The target is a DUF1801 domain-containing protein from Bacteroidota, and the binder is a minibinder of 71 residues. Everything said here about structure and binding comes from computation; nothing has been measured.

Target sequence: MKAIDEFYHRQPEPQRAYFLFLREFILGIDPLINESLKYGMPFFSVNGKMFCYLWFHKKYRLPYFGIVEGTLVCDDDFIAEKRARMKILLIESYDDLPLGKIQTTITALLPHYI
Starting binder sequence: MSKKDLKILKKALKEFKEFNKKNSSNSIYDFIREISKKISDEIPKDLLAIAYEDEDPDLVLKILKELVEES

Here is the predicted structure of the unmutated complex.
Amino acid sequence: MKAIDEFYHRQPEPQRAYFLFLREFILGIDPLINESLKYGMPFFSVNGKMFCYLWFHKKYRLPYFGIVEGTLVCDDDFIAEKRARMKILLIESYDDLPLGKIQTTITALLPHYI
Amino acid sequence: MSKKDLKILKKALKEFKEFNKKNSSNSIYDFIREISKKISDEIPKDLLAIAYEDEDPDLVLKILKELVEES
């Protein structure tokens, strides 16, 4: 099948369930959002411009939501660590997914890409 | 991406392929750290940082190949 579908299918549980849920959630925010496997990772794009991605933080053993243009994010829960531009939101709880925060962040980002 | 950084990344891709084949004594994240010091473009640096955290040679290769191909 497509490489992006293989990526999600291949993830071990519980990461697979979280990635699949977040994938559908992000794609559902706006019909202009597309996804592709870039650099071995699921990236989301609008108008051919990558703006966010999903990955797993190996050190913390947590999935995270990454923002390419981190300087556009005003929410202090997004951290840079040693990143020069990108910021990430660690998904720290299976019981309290930060769906509202992700949607608010993406909604605020989209005007910079259309 | 700058022409300078592209030249550095092209060389890094070639060197990384040889590093992987020869089972070099250098750790993969030492390799990534040295490449990151040489380049100025922030997005390529951040992508390489992800591979650094994962210590995944296949991810390093995918990142280097796609960065070189997209320029």

What does this site ask of a binder? The target offers strand residues rich in aromatic and greasy side chains, among them Met41, Phe43, Met50, Tyr53 and Trp55, with Tyr39 on a neighbouring loop. Around them lie positive charges: Lys38, Lys58, Lys59, Lys82, Arg83 and Arg85. A binder must therefore cover oily surface and also answer charge and exposed backbone.

The starting binder does this with two helices. On its helix 3, Ile43, Leu47 and Ile50 cover greasy surface, while Glu42, Asp46, Glu53 and Asp54 make polar contacts. On its helix 4, Lys62, Ile63, Glu66, Leu67 and Glu70 gather around the target's Tyr39. This design is the first parent, and each trial is judged against the parent of the moment.

Trial 1: L67F

Does L67F, on helix 4 of the binder, make the predicted binder–target association less stable?

Yes, the association is predicted to become less stable, by a plain margin, and the parent stays. Leu67 rests against the target's Tyr39, and Phe67 does the same, so the contacts alone don't explain the loss. Perhaps the larger, flat ring fits less comfortably in the space leucine fills.

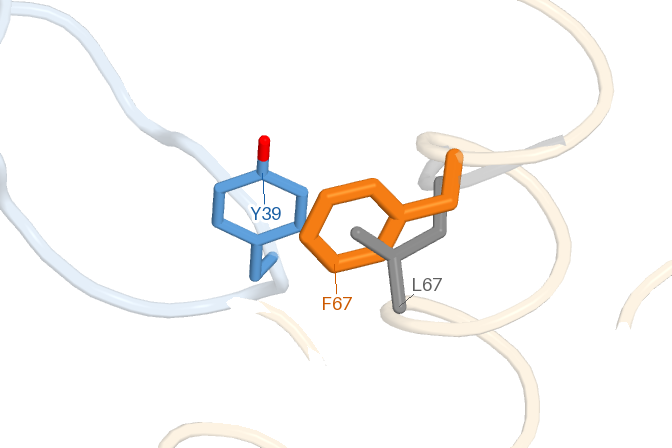
L67F beside the target's Tyr39, with the old side chain in gray, the new one in orange and the target in blue. The close-ups each come from a single predicted structure, whose polar contacts are dashed; the description keeps to bonds found in a majority of the models.

Trial 2: E66F

In terms of predicted binding, is the E66F variant an improvement or a regression over the parent?

A regression, and a large one; the parent is kept. In the parent, the side chain of Glu66 on helix 4 hydrogen-bonds to the backbone of the target's Tyr39 and also lies against that residue. The model finds no placement of the variant that it trusts, so there are no new contacts to read. A likely reason is that phenylalanine's side chain cannot form the lost hydrogen bond.

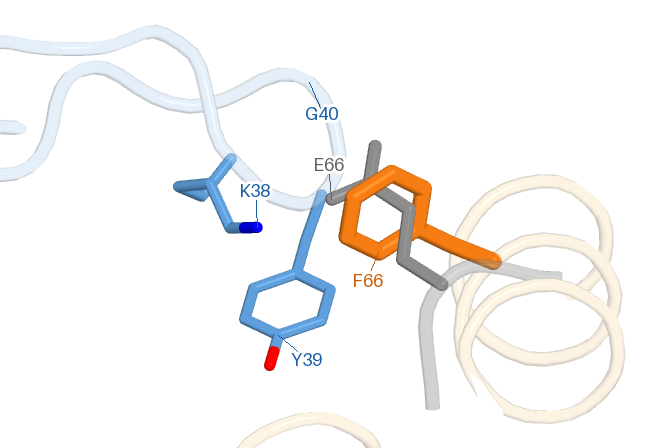
E66F, with the target's Lys38, Tyr39 and Gly40.

Trial 3: D46A, D54I, K62M

How would you characterise the impact of D46A, D54I and K62M together on the modelled bound state?

The bound state is predicted to be strongly destabilised, and the parent stands. Asp46 on helix 3 touches the target's Arg83, Ala84 and Met86, and its side chain hydrogen-bonds to the backbone of Ala84, Arg85 and Met86. Asp54, further along the helix, hydrogen-bonds to Trp55 and, through its own backbone, to Lys58. Lys62 on helix 4 lies on Tyr39. No reliable pose emerges for the variant. Two acids leave a site rich in positive charge, which may explain much of the loss, but the three replacements can't be separated.

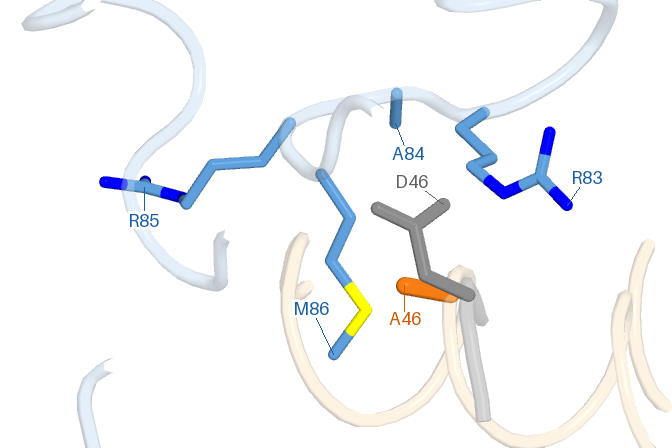
D46A, laid onto the earlier design's pose, with the target's Arg83, Ala84, Arg85 and Met86.

Trial 4: E66Y

Identify the impact of E66Y on the predicted binding strength of this binder.

Binding strength is predicted to fall sharply, so the parent is unchanged. The position is that of trial 2, where Glu66 holds the backbone of the target's Tyr39. Tyrosine, unlike phenylalanine, has a hydroxyl group that can hydrogen-bond, yet again the model settles on no dependable pose. Tyrosine is bulkier than glutamate and lacks its charge, and either difference could matter.

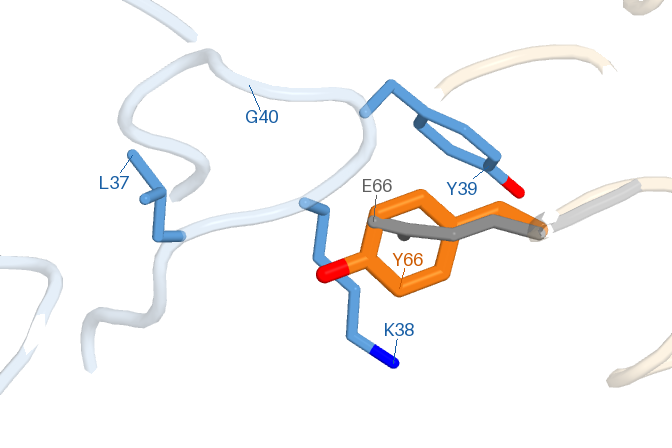
E66Y, laid onto the earlier design's pose, with the target's Leu37, Lys38, Tyr39 and Gly40.

Trial 5: K62I

True or false: with K62I, the binder is predicted to bind the target less well than the parent does.

False; it is predicted to bind better, by a plain margin, and K62I is carried forward into a new parent. Lys62 lies on the target's Tyr39, and Ile62 keeps that same contact. The replacement acts alone, so the gain belongs to it. The likely reason is that a greasy side chain suits an aromatic neighbour better than a charged one, which gives up contact with water to sit there.

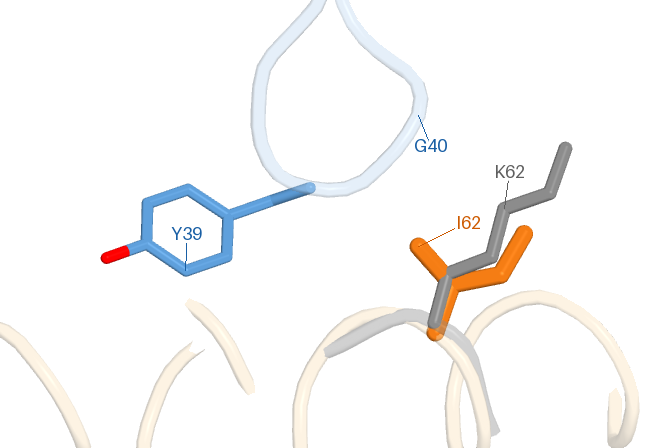
K62I, with the target's Tyr39 and Gly40.

Trial 6: I43V, D46E, I62M

Would I43V, D46E and I62M together hurt how this binder sticks to the target?

Yes, they are predicted to hurt badly, and the parent holds its place. Ile43 on helix 3 touches the target's Val68, Arg85 and Met86; Val43 touches the target's Phe43, Met50 and Met86 instead. Glu46 keeps the backbone hydrogen bonds that Asp46 makes, and Met62 still covers Tyr39. The whole pose shifts, however: Glu42 loses Ala84 and Arg85, and Ile50 loses Met41, while Leu47 gains Met41 and the target's Phe43. The smaller valine may contribute to the shift, but the trial can't assign the blame.

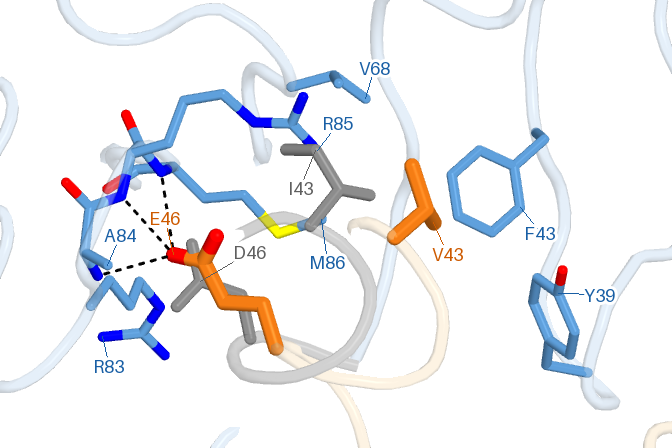
I43V and D46E, with the target's Tyr39, Phe43, Val68, Arg83, Ala84, Arg85 and Met86.

Trial 7: E42L, L67A

Do E42L and L67A together make the predicted association less stable?

Yes, much less stable, and the parent remains. Glu42, on helix 3, forms a salt bridge with the target's Arg85 and also touches Ala84. Leu67, on helix 4, covers Tyr39. The variant has no pose the model can vouch for. The pair gives up a charge that matches arginine and trims a greasy side chain down to a methyl group; both are plausible costs, and their shares are unknown.

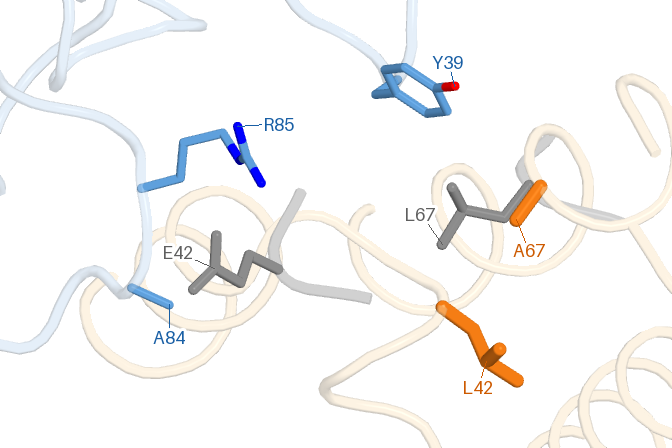
E42L and L67A, laid onto the earlier design's pose, with the target's Tyr39, Ala84 and Arg85.

Trial 8: I43F, D54S

In terms of predicted binding, is the variant with I43F and D54S an improvement or a regression?

An improvement, by a plain margin, and both replacements enter the new parent. Ile43 touches Val68, Arg85 and Met86 of the target; Phe43 gives up Arg85 but reaches Tyr39 and Met50 while keeping the other two. Ser54 retains the hydrogen bond to Trp55, though not the backbone one to Lys58. Nearby, Glu53 gains hydrogen bonds to His57 and to the backbone of Lys58. The larger aromatic ring probably covers more of the greasy patch, but the two replacements are not tested apart.

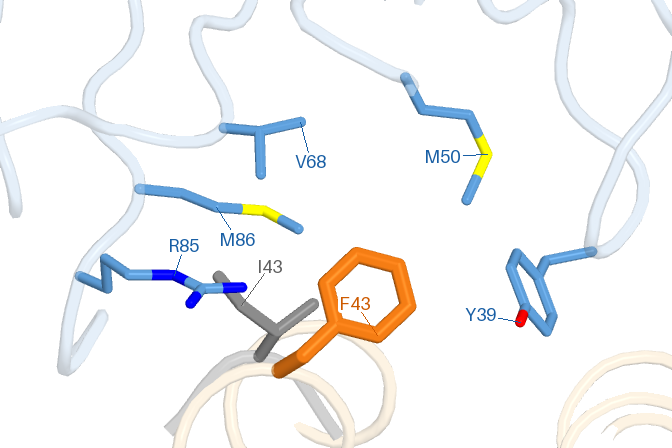
I43F, with the target's Tyr39, Met50, Val68, Arg85 and Met86.

Trial 9: F43Y, L47V, E53R

How would you characterise the impact of F43Y, L47V and E53R on the modelled bound state?

It is predicted to be strongly destabilised, and the parent is retained. Tyr43 gains a hydrogen bond to the target's Tyr39 but loses contact with Met50. Val47 still touches Tyr39. Glu53 had reached His57, Lys58 and Lys59; Arg53 leaves all three and pairs with the target's Glu81. Putting a positive side chain beside two lysines is a plausible part of the cost, though the other two replacements may share it.

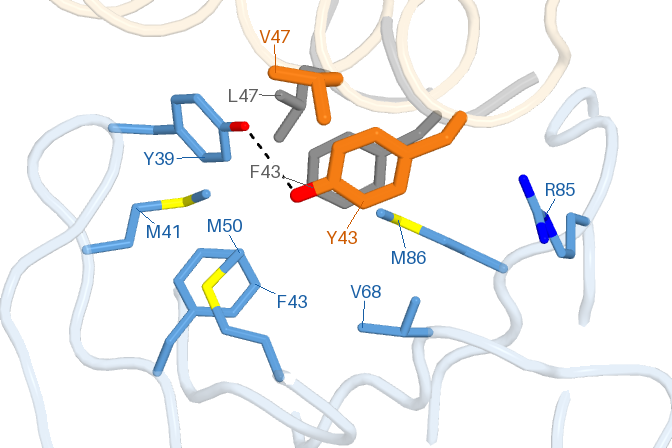
F43Y and L47V, with the target's Tyr39, Met41, Phe43, Met50, Val68, Arg85 and Met86.

Trial 10: F43I, E66Y

Identify the impact of F43I and E66Y on predicted binding strength.

Binding strength is predicted to decrease plainly, and the parent stays. Ile43 touches only Arg85 and Met86, where Phe43 also covered Tyr39, Met50 and Val68. Tyr66 now hydrogen-bonds to the backbone of the target's Leu37 rather than that of Tyr39, and Glu70 loses its salt bridge with Lys38. The smaller side chain at position 43 covers less greasy surface, a likely contribution, but E66Y changes at the same time.

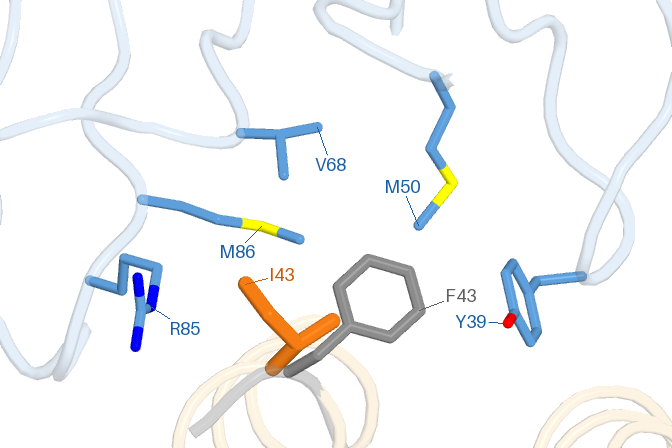
F43I, with the target's Tyr39, Met50, Val68, Arg85 and Met86.

Trial 11: D46I, I50T, E70K

True or false: with D46I, I50T and E70K, the binder is predicted to bind less well than the parent.

True; it is predicted to bind far less well, and nothing is carried forward. The parent's Asp46 hydrogen-bonds to the backbone of Ala84, Arg85 and Met86, Ile50 covers Met41 and Tyr53, and Glu70 pairs with Lys38. The model offers no credible pose for the variant. Isoleucine cannot make the hydrogen bonds of aspartate, which may be one cause among three.

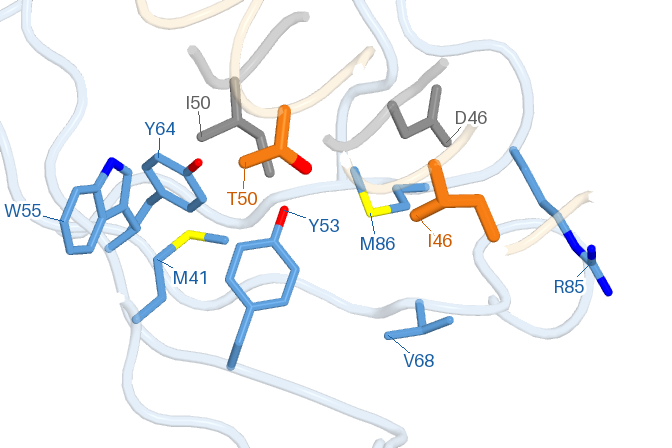
D46I and I50T, with the target's Met41, Tyr53, Trp55, Tyr64, Val68, Arg85 and Met86.

Trial 12: F19L, A49V, V68I

Would F19L, A49V and V68I together hurt how this binder sticks to the target?

No, they should help, by a plain predicted margin, and all three join the new parent. Positions 19, on helix 1, and 68, on helix 4, have no steady target contact before or after. Ala49, on helix 3, has none either, but Val49 reaches the target's Lys82. Elsewhere Lys45 gains Ala84 and Leu47 gains Met86, while Ser54 loses its hydrogen bond to Trp55. Valine's extra bulk may help at position 49, but the contacts don't show how the gain divides.

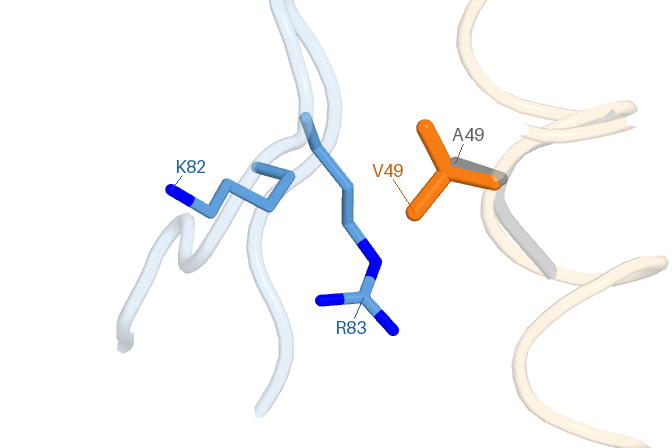
A49V, with the target's Lys82 and Arg83.

Trial 13: I50L, E53Q, S54E

Do I50L, E53Q and S54E together make the predicted association less stable?

Yes, plainly less stable, and the parent is kept. Leu50 holds Met41 but exchanges Tyr53 for Trp55. Gln53 has only marginal contact with Lys58 and Lys82, losing Glu53's hydrogen bonds to His57 and to the backbone of Lys58 and Lys59. Glu54 gains a hydrogen bond to Trp55 and a backbone one to Lys58. The gains at position 54 apparently don't repay the losses, and which replacement costs most is unclear.

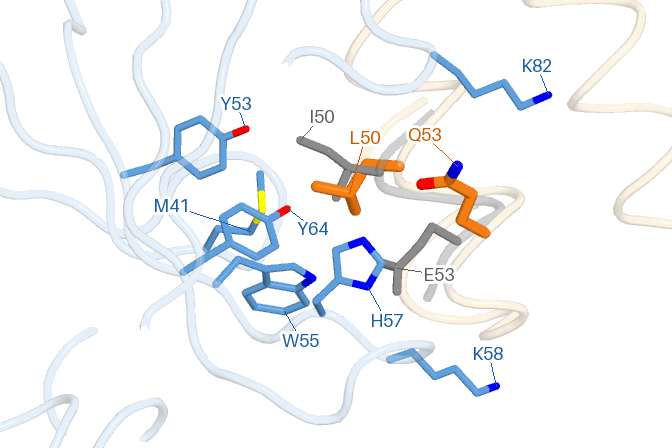
I50L and E53Q, with the target's Met41, Tyr53, Trp55, His57, Lys58, Tyr64 and Lys82.

Trial 14: V49D, Y52W, L67Q

In terms of predicted binding, is the variant with V49D, Y52W and L67Q an improvement or a regression?

A regression, and a large one, so the parent goes on unchanged. Val49 touches Lys82, Tyr52 makes only slight contact with the same lysine, and Leu67 covers Tyr39. No trustworthy pose is found for the variant. An acid near Lys82 looks reasonable on charge alone, so the stronger suspect may be the polar glutamine facing an aromatic ring, but this trial can't settle it.

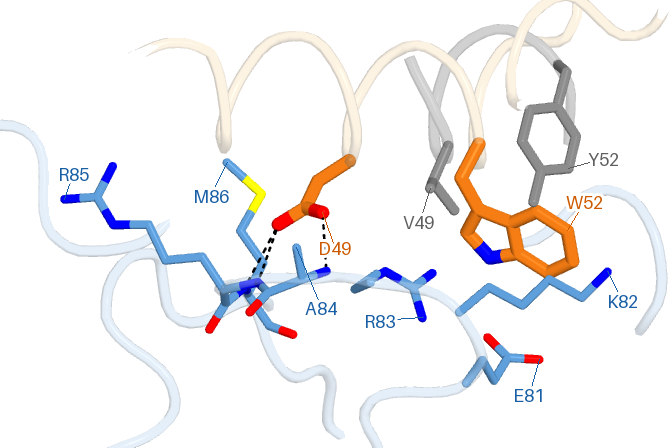
V49D and Y52W, with the target's Glu81, Lys82, Arg83, Ala84, Arg85 and Met86.

Trial 15: L59H, E70D

How would you characterise the impact of L59H and E70D on the modelled bound state?

It is predicted to be essentially unaltered, and the parent stays. Leu59, at the helix 4 end of the interface, touches Gly40 and Trp55; His59 touches Met41 and Trp55, and its side chain hydrogen-bonds to the backbone of Tyr39. Asp70 keeps the salt bridge with Lys38 and adds a hydrogen bond to Tyr39. Leu47, meanwhile, loses Met86. Retaining the negative charge at position 70 probably helps hold the balance.

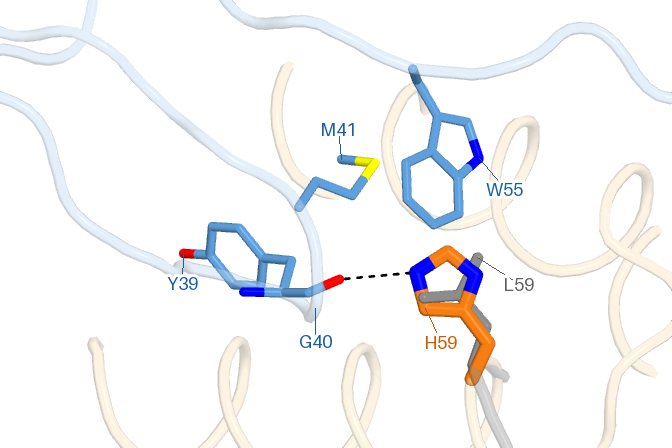
L59H, with the target's Tyr39, Gly40, Met41 and Trp55.

Trial 16: L47V, E70K

Identify the impact of L47V and E70K on predicted binding strength.

Binding strength is predicted to fall sharply, and the parent is retained. Val47 keeps Tyr39 but loses Met86. Lys70 replaces a salt bridge with a like charge close to the target's Lys38, and Ile62 loses its contact with Tyr39. Repulsion between the two lysines is a likely contributor, alongside whatever the smaller valine costs.

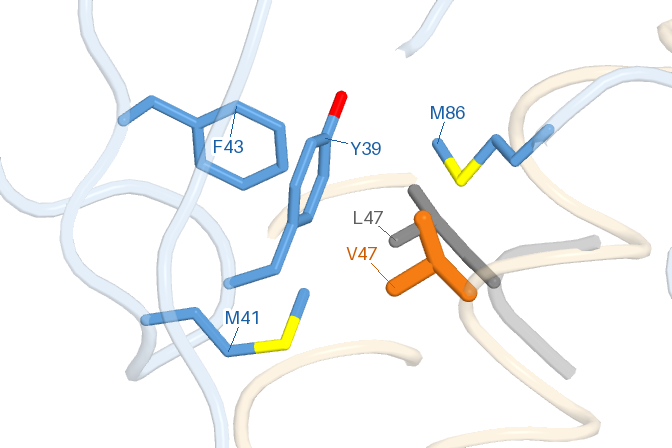
L47V, with the target's Tyr39, Met41, Phe43 and Met86.

Trial 17: E53Y

True or false: with E53Y, the binder is predicted to bind less well than the parent.

False; it is predicted to bind about as well, which is not enough to displace the parent. Glu53 gives up His57, Lys58 and Lys59, and Tyr53 of the binder lies instead against the target's Glu81, Lys82 and Arg83. The broad aromatic side chain probably makes up in new contact what it loses in hydrogen bonds.

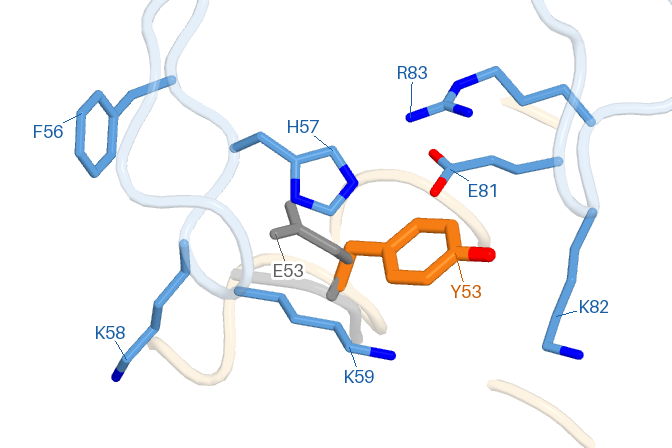
E53Y, with the target's Phe56, His57, Lys58, Lys59, Glu81, Lys82 and Arg83.

Trial 18: E53N, E66D, L67W

Would E53N, E66D and L67W together hurt how this binder sticks to the target?

Yes, they are predicted to hurt badly, and the parent stands. Asn53 makes only faint contact with Lys58, Glu81 and Arg83. Asp66 keeps the hydrogen bond to the backbone of Tyr39, and Trp67 still covers that residue. Lys45 loses Ala84 and Leu47 loses Met86. Asparagine's shorter side chain may simply reach too little, but the trio hides each share.

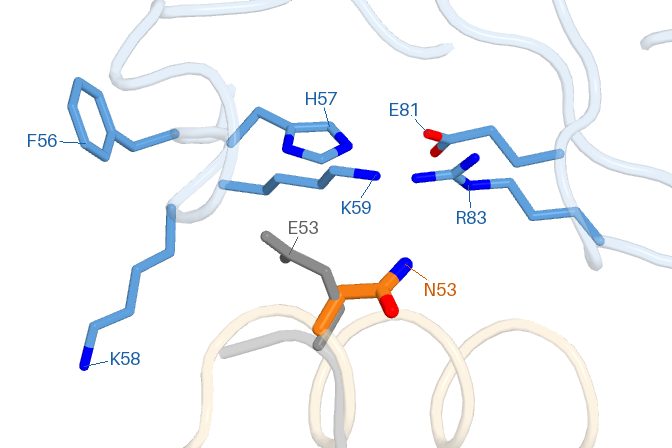
E53N, with the target's Phe56, His57, Lys58, Lys59, Glu81 and Arg83.

What this target wants

The best design is the parent left by trial 12, carrying K62I, I43F, D54S, F19L, A49V and V68I. It is predicted to bind far better than the starting design.

Final binder sequence: MSKKDLKILKKALKEFKELNKKNSSNSIYDFIREISKKISDEFPKDLLVIAYESEDPDLVLIILKELIEES

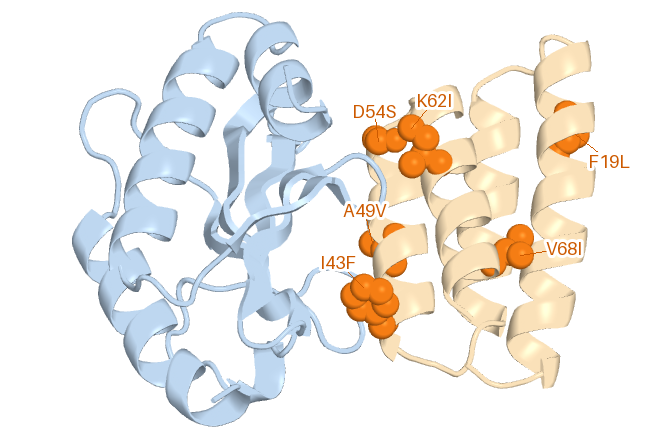
The whole final complex, with the target in pale blue, the binder in pale orange and the side chains that differ from the start as orange spheres.

Which binder positions carry the interface, and what does each need? Around the target's Tyr39, the predictions favor a greasy side chain at 62, where isoleucine beats lysine on its own. They favor leucine at 67: phenylalanine alone is worse, and alanine, glutamine and tryptophan all appear in losing combinations. Glutamate belongs at 66, since phenylalanine and tyrosine each fail there alone. Position 70 seems to want an acid facing Lys38; aspartate is tolerated, while lysine appears only in losing sets.

On helix 3, phenylalanine at 43 looks best for the greasy patch, though it arrived together with D54S. Aspartate at 46 answers the exposed backbone of Ala84 to Met86, and every set that replaces it loses. Leucine at 47, isoleucine at 50 and glutamate at 42 are likewise best kept, on evidence that is always shared with other replacements. Position 53 is more forgiving: glutamate and tyrosine are on par, while arginine, glutamine and asparagine occur only in losing sets.

What should be avoided? The predictions advise against adding positive charge beside the target's lysines, and against giving up the hydrogen bonds to its backbone for greasy bulk. They also show that keeping a contact is not enough, because several losing variants still touch Tyr39.